# Reading a Surface of Rings and Acids

How does a small protein hold a surface where greasy aromatic rings sit beside negatively charged side chains? The rings favor nonpolar contact, while the acids favor positive charge or hydrogen bonds. A binder here has to satisfy both within a few residues. The target is a single domain-containing protein from the hookworm Necator americanus, and the binder is a minibinder of 70 residues. Every structure and every outcome below is computed; nothing has been measured in a laboratory.

Target sequence: MILRNVSTFLMVVLTNVFAEFCGNNRIPFGIEVHKDGHVILLCSRPNCHEKKYAECPERAQSRSCPSNTSWVGGLQRTVDGQLFLQCCEYPLMEKYGQLMFTDVVVRRGEFFEAEEKYDKNDEDVVHFDLITNIRKGVDDRGEFYSLTVHRYFCGKIPDTPPVWYQKKNWPFWPEMEIEQQS

Starting design, the first reference: MREQQNLFEKRNALRAFKKGFRYYHKLAKKSGDYSALRRFIREFKRYIKENDLGTETMRAQVERFIRERL

In silico complex, binder last:
């Protein structure tokens, strides 16, 4: 029964592709790099230029997104660790986008979250920052991701009410720390 | 190890820092007294150190956030 022996001698399929996509109506506001090397792209839809869509290629096949009219709308890593990007085109980036940072480094166990600013009166976003390019590299400290970050200025100034309450996630209480300082 | 849980906590810590900074900075601008804001920043740096929440990149984000607003 040769056929039974051949069926039990299974070929090993070595494919692990990790892909993250924001879609054409969200922007990449951040990235997480996990200790196992998994990369998560953080996506949001700021209240800015509603009903506008980016033009995104179907796949993440670019090595870089160098254009001032594009952003990293998605990414994938091959099994050998190569990084490929989905460069989404949004022509208004030329007019409303401003380069902020070119070498924000993120390593394993780290994250980056971009800034947003809101308009007080309309509760709309005044501007938001986004990741427009990513370069993967390796140095003497190991694997790293270098981010390019732009600020996109909205045509409308949202107003966000200030929420200034006591911290909820921190170990100190005002009494304890104020006693030290006052 | 708890590094995946810790990464979520690190993100929450940065968000909480930004909210607290905006609060104390607003108070400082109204009063002209920045001592509470400086204390808040110092306590945050202590908190992330004591809880192993700080990373080089998070500290850089904190510094950029402060520099951009002061």
């Amino acid at each position: 029964m040769i056929l039974r022996n051949v069926s039990t001698f299974l070929m090993v399929v070595l494919t692990n592709v990790f892909a993250e996509f924001c879609g054409n109506n969200r922007i990449p506001f951040g990235i997480e790099v996990h200790k196992d090397g998994h990369v998560i792209l953080l996506c949001s839809r700021p209240n800015c230029h509603e009903k506008k869509y980016a033009e995104c290629p179907e796949r993440a096949q670019s090595r870089s997104c160098p254009s001032n009219t594009s952003w990293v709308g998605g990414l994938q890593r091959t099994v050998d660790g190569q990084l490929f990007l989905q460069c989404c085109e949004y022509p208004l980036m030329e007019k409303y986008g401003q380069l902020m940072f070119t070498d924000v480094v993120v390593r394993r166990g780290e994250f980056f979250e971009a800034e947003e600013k809101y308009d007080k009166n309309d509760e709309d976003v005044v501007h938001f920052d986004l990741i427009t390019n990513i370069r993967k590299g390796v140095d003497d400290r190991g694997e790293f991701y270098s981010l390019t970050v732009h600020r996109y200025f909205c045509g409308k100034i949202p107003d966000t009410p200030p929420v200034w309450y006591q911290k909820k996630n921190w170990p100190f209480w005002p009494e304890m720390e104020i006693e030290q300082q006052s | 190890m708890r590094e995946q849980q810790n990464l979520f906590e690190k993100r929450n810590a940065l968000r909480a820092f930004k909210k607290g900074f905006r609060y104390y900075h607003k108070l400082a601008k109204k009063s002209g007294d920045y001592s509470a804001l400086r204390r808040f920043i110092r306590e945050f740096k202590r908190y992330i150190k004591e809880n192993d929440l700080g990373t080089e990149t998070m500290r850089a984000q904190v510094e950029r956030f402060i520099r951009e607003r002061l």

On the target, Phe111 and Phe112 lie among Glu110, Glu113 and Glu115, with Trp164, Trp170 and Trp173 to one side. The binder covers this site with helix 1 and helix 3. Each design below is compared with the reference, the best design so far.

## The acidic strand and the start of helix 3

Problem: What do charges at the edge contribute? The first design carries K18A, Y23G and E56Q. In the reference, binder Lys18 forms a salt bridge with target Glu115. Binder Glu56, at the start of helix 3, pairs with target Arg141, and its backbone hydrogen-bonds to target Glu110. Tyr23 has no steady contact.

Solution: The design is predicted to bind far worse, and the reference stays. The model finds no reliable placement, so there are no new contacts to read. Losing charges that face opposite charges may contribute, but the three mutations cannot be separated.

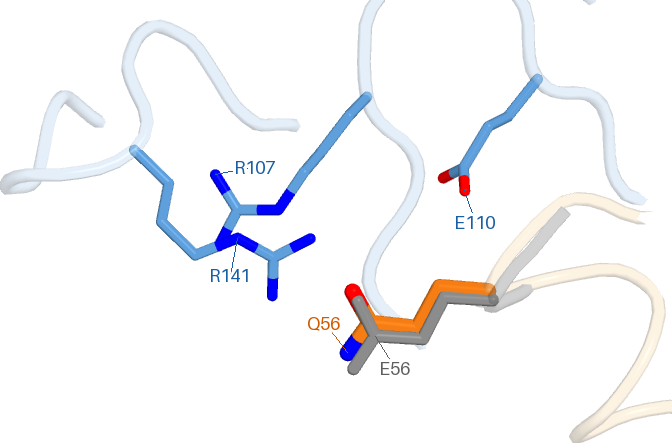
Binder mutation E56Q near target Arg107, Glu110 and Arg141, with the old side chain in gray, the new one in orange and the target's residues in blue. Throughout, dashed lines are the polar contacts of just the one model drawn; the discussion ignores those that don't recur across predictions.

Problem: What happens when helix 1 changes at its center? This design carries L7T and R11M. Binder Leu7 lies against target Glu32, His34, Glu110 and Phe111. Binder Arg11 touches Glu32, Leu42 and Phe111, and forms salt bridges with Glu32 and Glu113.

Solution: Predicted binding is greatly reduced, and the reference is kept. Again the binder is not placed with any confidence. Threonine is smaller and more polar than leucine, and methionine cannot pair with acids; either loss could matter.

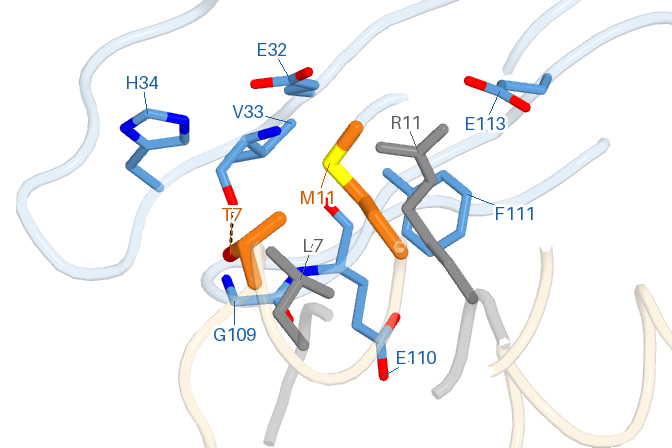
Binder mutations L7T and R11M beside target Glu32, His34, Glu110, Phe111 and Glu113.

Problem: Can a small hydroxyl serve at position 56? The mutations are F40Y and E56S. Phe40, in helix 2, has no steady target contact; Glu56 has the Arg141 and Glu110 contacts already described.

Solution: This one comes out behind in the prediction, though less severely, and is set aside. The binder shifts, Ser56 hydrogen-bonds to target Glu110, and the salt bridge to Arg141 is gone. Serine has no charge to offer Arg141, which may be part of the cost.

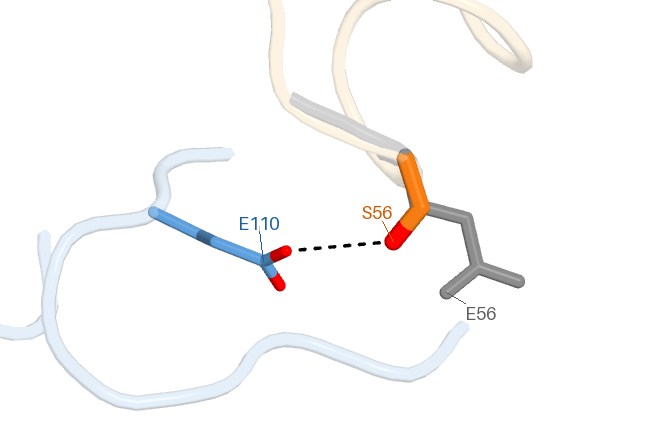
Binder mutation E56S next to target Glu110.

Problem: Would a ring at position 7 suit a site rich in rings? This design pairs L7Y with F40M. Leu7 fills the space between Glu32, His34, Glu110 and Phe111 of the target, and Phe40 again touches nothing steadily.

Solution: The modelled interface deteriorates badly, leaving no dependable pose, and the reference does not change. Tyrosine is larger than leucine and carries a polar hydroxyl, so it may fit this space poorly, though F40M changed too.

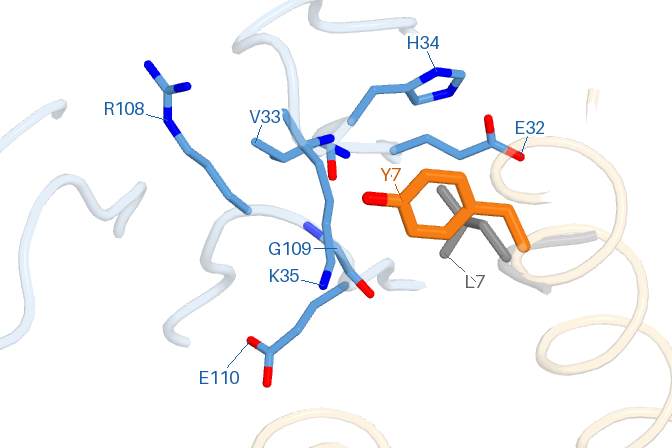
Binder mutation L7Y near target Glu32, His34, Gly109 and Glu110.

Problem: What if position 56 gives up its side-chain partners altogether? The design combines E56P with R67A. Glu56 has its salt bridge to Arg141 and its backbone bond to Glu110, while Arg67 has no steady contact.

Solution: The pair is predicted to be beneficial, and both mutations enter the reference. The binder shifts and Pro56 makes only slight contact with Glu110, so the contacts do not explain the gain. Proline's rigidity may help to set the start of helix 3, but R67A could also contribute.

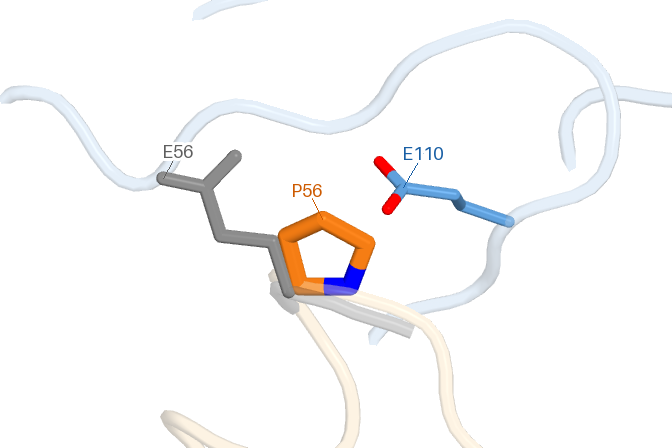
Binder mutation E56P next to target Glu110.

## The arginine anchor and the tryptophan side

Problem: Is any positive charge enough at position 11? This design has R11K, K45N and I66M. Arg11 forms salt bridges with target Glu32 and Glu113 and also lies against Leu42, Phe111 and Glu113. Lys45 and Ile66 have no steady contact.

Solution: It is predicted to bind far worse, so all three mutations are dropped. Lys11 keeps both salt bridges but touches only Phe111 besides. Asn45 reaches Trp173, and Met66 reaches Trp170 and Trp173, while Met58 loses Phe111 and Thr57 loses its backbone bond to Glu110. Lysine's slimmer end may cover less surface than arginine's.

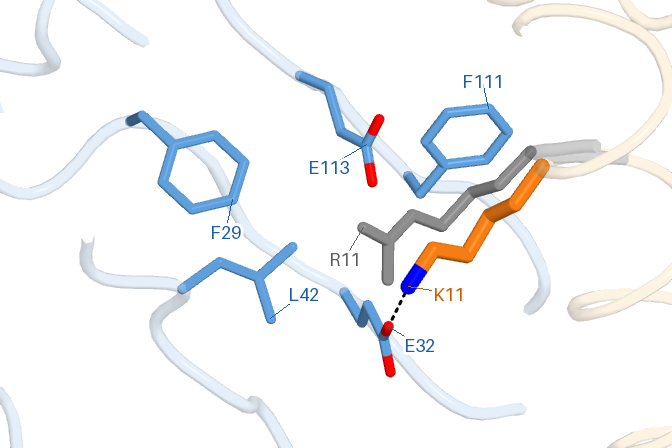
Binder mutation R11K among target Phe29, Glu32, Leu42, Phe111 and Glu113.

Problem: Does position 64 need its charge? The mutations are K45D and R64L. Binder Arg64 rests on target Phe101 and Tyr165; Lys45 has no steady contact.

Solution: Predicted binding is essentially unchanged, and the reference keeps Arg64 and Lys45. In a shifted pose, Leu64 holds Phe101 and exchanges Tyr165 for Trp170, while the Lys10 side chain gains a bond to the backbone of Gly109. A nonpolar side chain seems tolerated beside these rings.

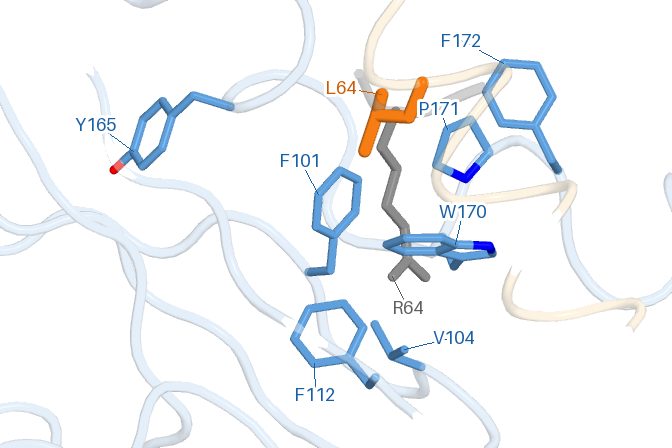
Binder mutation R64L near target Phe101, Tyr165, Trp170 and Pro171.

Problem: How does helix 1 respond to a ring at position 7 and a short side chain at position 11? The design carries L7F and R11S. Leu7 and Arg11 hold the contacts with the acids and Phe111 described above.

Solution: The design falls far behind in the prediction, and the reference stands. No believable pose emerges. Serine lacks arginine's charge and length, which may cost the contacts with Glu32 and Glu113, but L7F came with it.

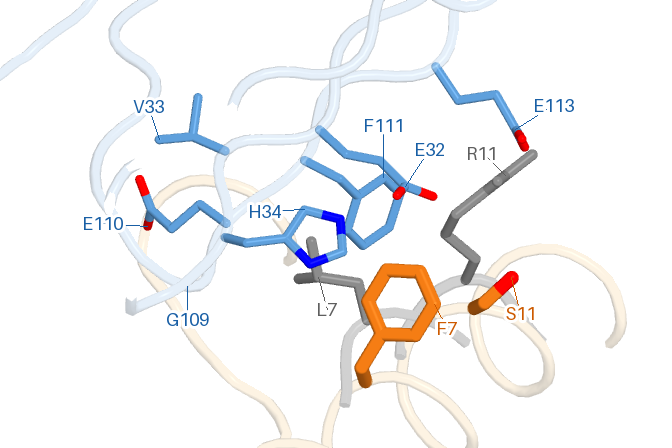
Binder mutations L7F and R11S beside target Glu32, His34, Glu110, Phe111 and Glu113.

Problem: What does a long, flexible, uncharged side chain do at position 64? Here R64M joins I66V. Arg64 touches target Phe101 and Tyr165, and Ile66 touches nothing steadily.

Solution: The modelled interface improves, and both mutations are carried forward. After a shift, Met64 meets Phe101, Trp164 and Trp170; Val66 still has no steady contact. Methionine's nonpolar chain probably suits these rings, although I66V may share in the gain.

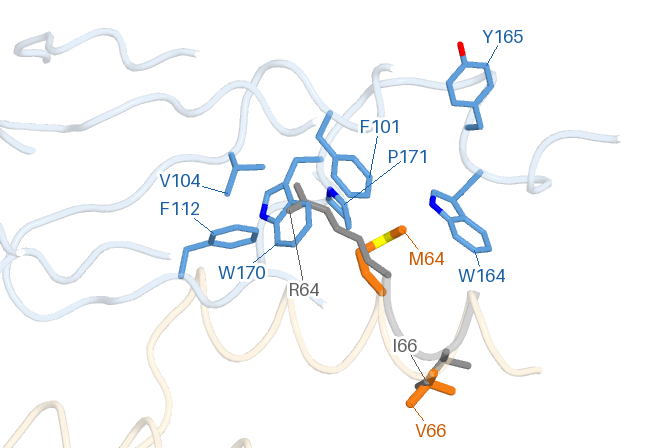
Binder mutations R64M and I66V near target Phe101, Trp164, Tyr165 and Trp170.

## Along Glu113 and Glu115

Problem: Can aromatic side chains take over from charged and polar ones? The mutations are E3W, K18Y and Q61H. Glu3 lies against target His34 and Lys35, and Lys18 pairs with Glu115. The Gln61 side chain bonds to the backbone of Phe111 and Glu113 while also touching Phe112 and Trp170.

Solution: Predicted binding drops sharply, and none of the three is kept. Trp3 retains only Lys35. Tyr18 bonds to the backbone of Glu113 and touches Glu115. His61 keeps only Phe112, and Thr57 loses its backbone bond to Glu110. The missing Gln61 hydrogen bonds may be costly, but the mutations came together.

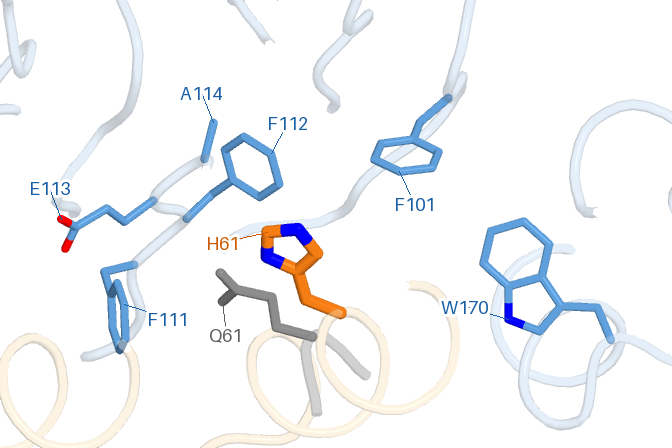
Binder mutation Q61H near target Phe111, Phe112, Glu113 and Trp170.

Problem: What if several polar anchors change at once? This design has R11L, Q61R and E68P. Arg11 serves Glu32 and Glu113, Gln61 bonds to the strand's backbone, and Glu68 pairs with target Arg151 and touches Trp164.

Solution: The combination is predicted to be strongly deleterious, and the reference remains. The binder cannot be placed reliably. Proline tends to disrupt a helix, so E68P may be part of the trouble, but no single mutation can be blamed.

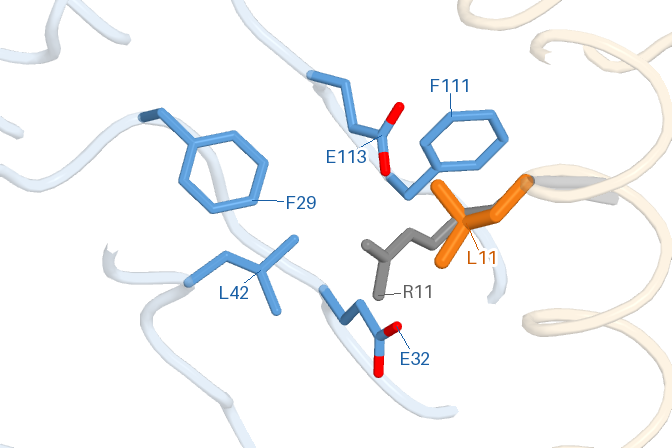
Binder mutation R11L among target Phe29, Glu32, Leu42, Phe111 and Glu113.

Problem: What does phenylalanine at position 7 do when Arg11 stays? The design carries L7F and E63R. Leu7 has its usual target neighbors, and Glu63 has no steady contact.

Solution: It is predicted to bind far worse, and is not adopted. Phe7 keeps every contact of Leu7 and adds Gly109, while Arg63 reaches Trp173. Yet Lys10 loses Phe111, and Arg11 no longer lies against Glu32 or Leu42. The larger ring may crowd its neighbors on helix 1.

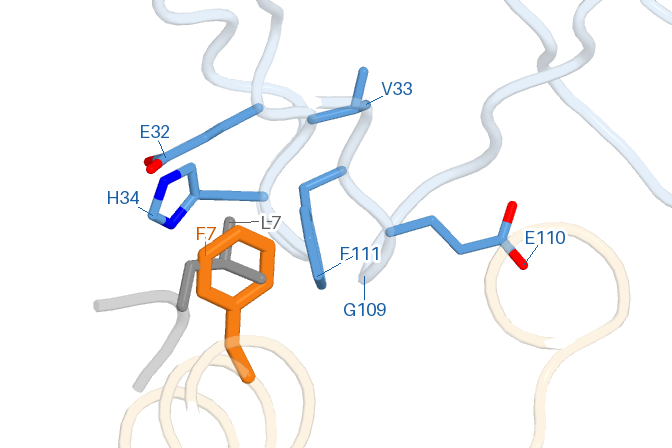
Binder mutation L7F near target Glu32, His34, Gly109, Glu110 and Phe111.

Problem: How much does the face of helix 1 depend on positions 7 and 10 together? The mutations are L7Y and K10N. Leu7 sits among Glu32, His34, Glu110 and Phe111, and Lys10 lies against Phe111.

Solution: The design lands far behind in the prediction, with no pose worth reading, so the reference holds. Asparagine is short and polar, a poor match for a phenyl ring, but the effect of L7Y cannot be separated from it.

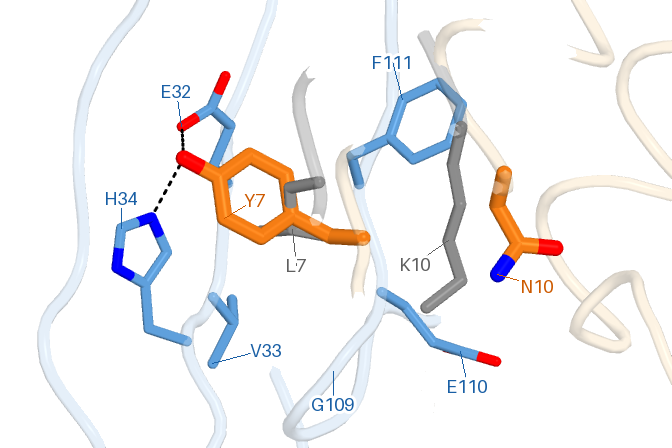
Binder mutations L7Y and K10N near target Glu32, His34, Glu110 and Phe111.

Problem: Does the kind of positive charge matter near Glu115? The design has E3D, Q4K and K18R. Glu3 touches target His34 and Lys35, Gln4 grazes His34, and Lys18 forms its salt bridge with Glu115.

Solution: Here the design comes out ahead in the prediction, and all three mutations join the reference. The Arg18 side chain bonds to the backbone of Glu113 and lies against Glu115. Arg15 gains contact with Glu113, Asp3 keeps only Lys35, and Lys4 still grazes His34. Arginine keeps a positive charge among acids, a plausible but unisolated reason.

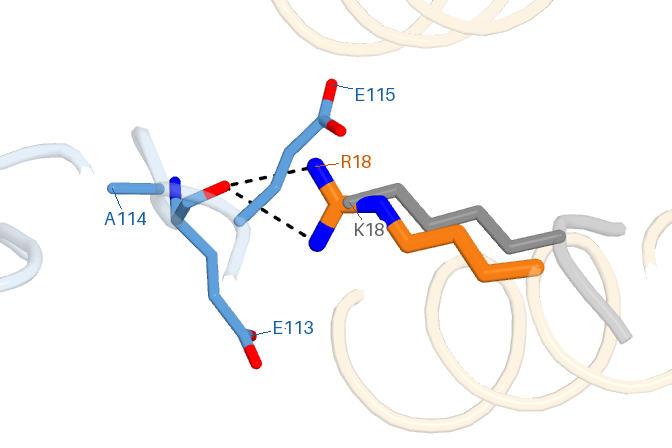
Binder mutation K18R near target Glu113, Ala114 and Glu115.

## Around Phe111 and the far end of helix 3

Problem: Does the residue facing Phe111 need a charge? The mutations are K10M and T57S. Lys10 lies against Phe111. Thr57 bonds through its side chain to the backbone of Val105 and to Glu110, and through its own backbone to Glu110.

Solution: The design is predicted to bind better, and both mutations are kept. Met10 still covers Phe111. Ser57 keeps its backbone bond to Glu110, while its side chain now bonds to the backbone of Phe111 instead of Val105. Arg59 gains Met176, and Met64 gains Pro171 as Ala60 loses it. An uncharged side chain may suit Phe111 better, though T57S is not separated from it.

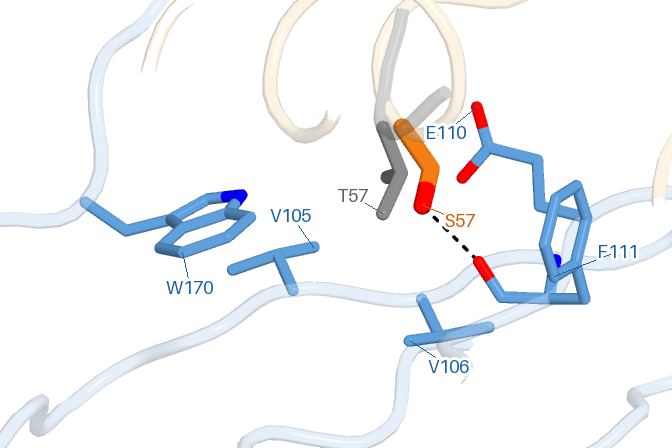
Binder mutation T57S near target Val105, Glu110, Phe111 and Trp170.

Problem: Can leucine's branched isomer fill position 7, with arginine back at position 64? This design carries L7I and M64R. Leu7 touches Glu32, His34, Glu110 and Phe111; Met64 touches Phe101, Trp170 and Pro171.

Solution: The change is predicted to be about neutral, so the reference stays as it is. In a shifted pose, Ile7 holds Glu32 and His34 and gains Gly109, but loses Glu110 and Phe111. Arg64 touches Phe101 and Val104. Ala67 gains Trp170, which Ala60 loses, and Arg59 loses Met176. Isoleucine is similar in size and greasiness to leucine, which may explain the tolerance.

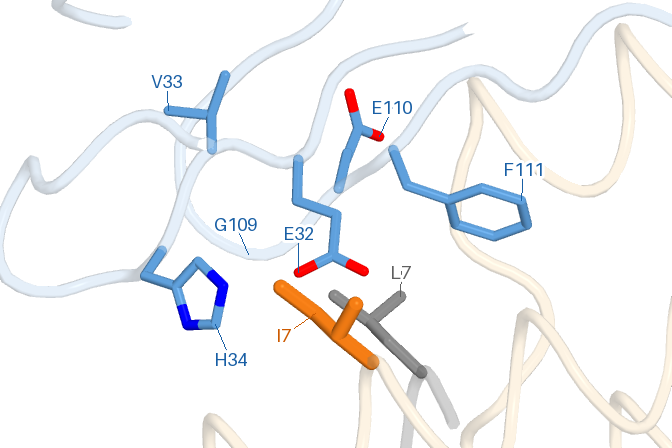
Binder mutation L7I near target Glu32, His34, Gly109, Glu110 and Phe111.

The best design overall is therefore the one that gained K10M and T57S, together with the mutations kept before them. It is predicted to bind far better than the starting design.

Final design: MRDKQNLFEMRNALRAFRKGFRYYHKLAKKSGDYSALRRFIREFKRYIKENDLGTPSMRAQVEMFVAERL

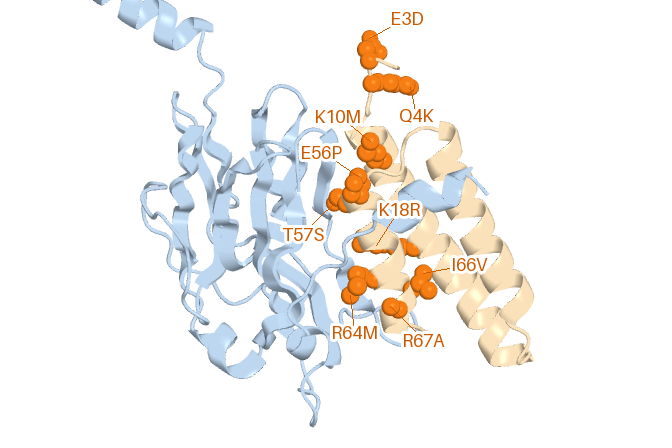
The whole final complex, with the target in pale blue, the binder in pale orange and the side chains that differ from the start as orange spheres.

## What this target wants from a binder

The predictions favor a nonpolar, unringed side chain at binder position 7, against target Glu32, His34, Glu110 and Phe111. Leucine serves, and isoleucine appears tolerable; designs with threonine, tyrosine or phenylalanine there all fare far worse, though always with other mutations. Position 11 favors arginine, which joins charge to broad contact. Every design that replaces it falls far behind, even with lysine, but never as a lone change.

Near Glu113 and Glu115, position 18 favors a positive charge, with arginine in the better design. Facing Phe111, position 10 does well with methionine. Beside Phe101 and Trp170, position 64 also favors methionine, with leucine and arginine close to neutral in their designs.

On helix 3, it seems wise to keep Gln61 for its bonds to the strand's backbone, and Glu68 for Arg151. Position 56 accepts proline, while glutamine and serine appear in weaker designs. What to avoid is bulk at position 7, loss of arginine at position 11, and the assumption that more contact with a tryptophan means better predicted binding.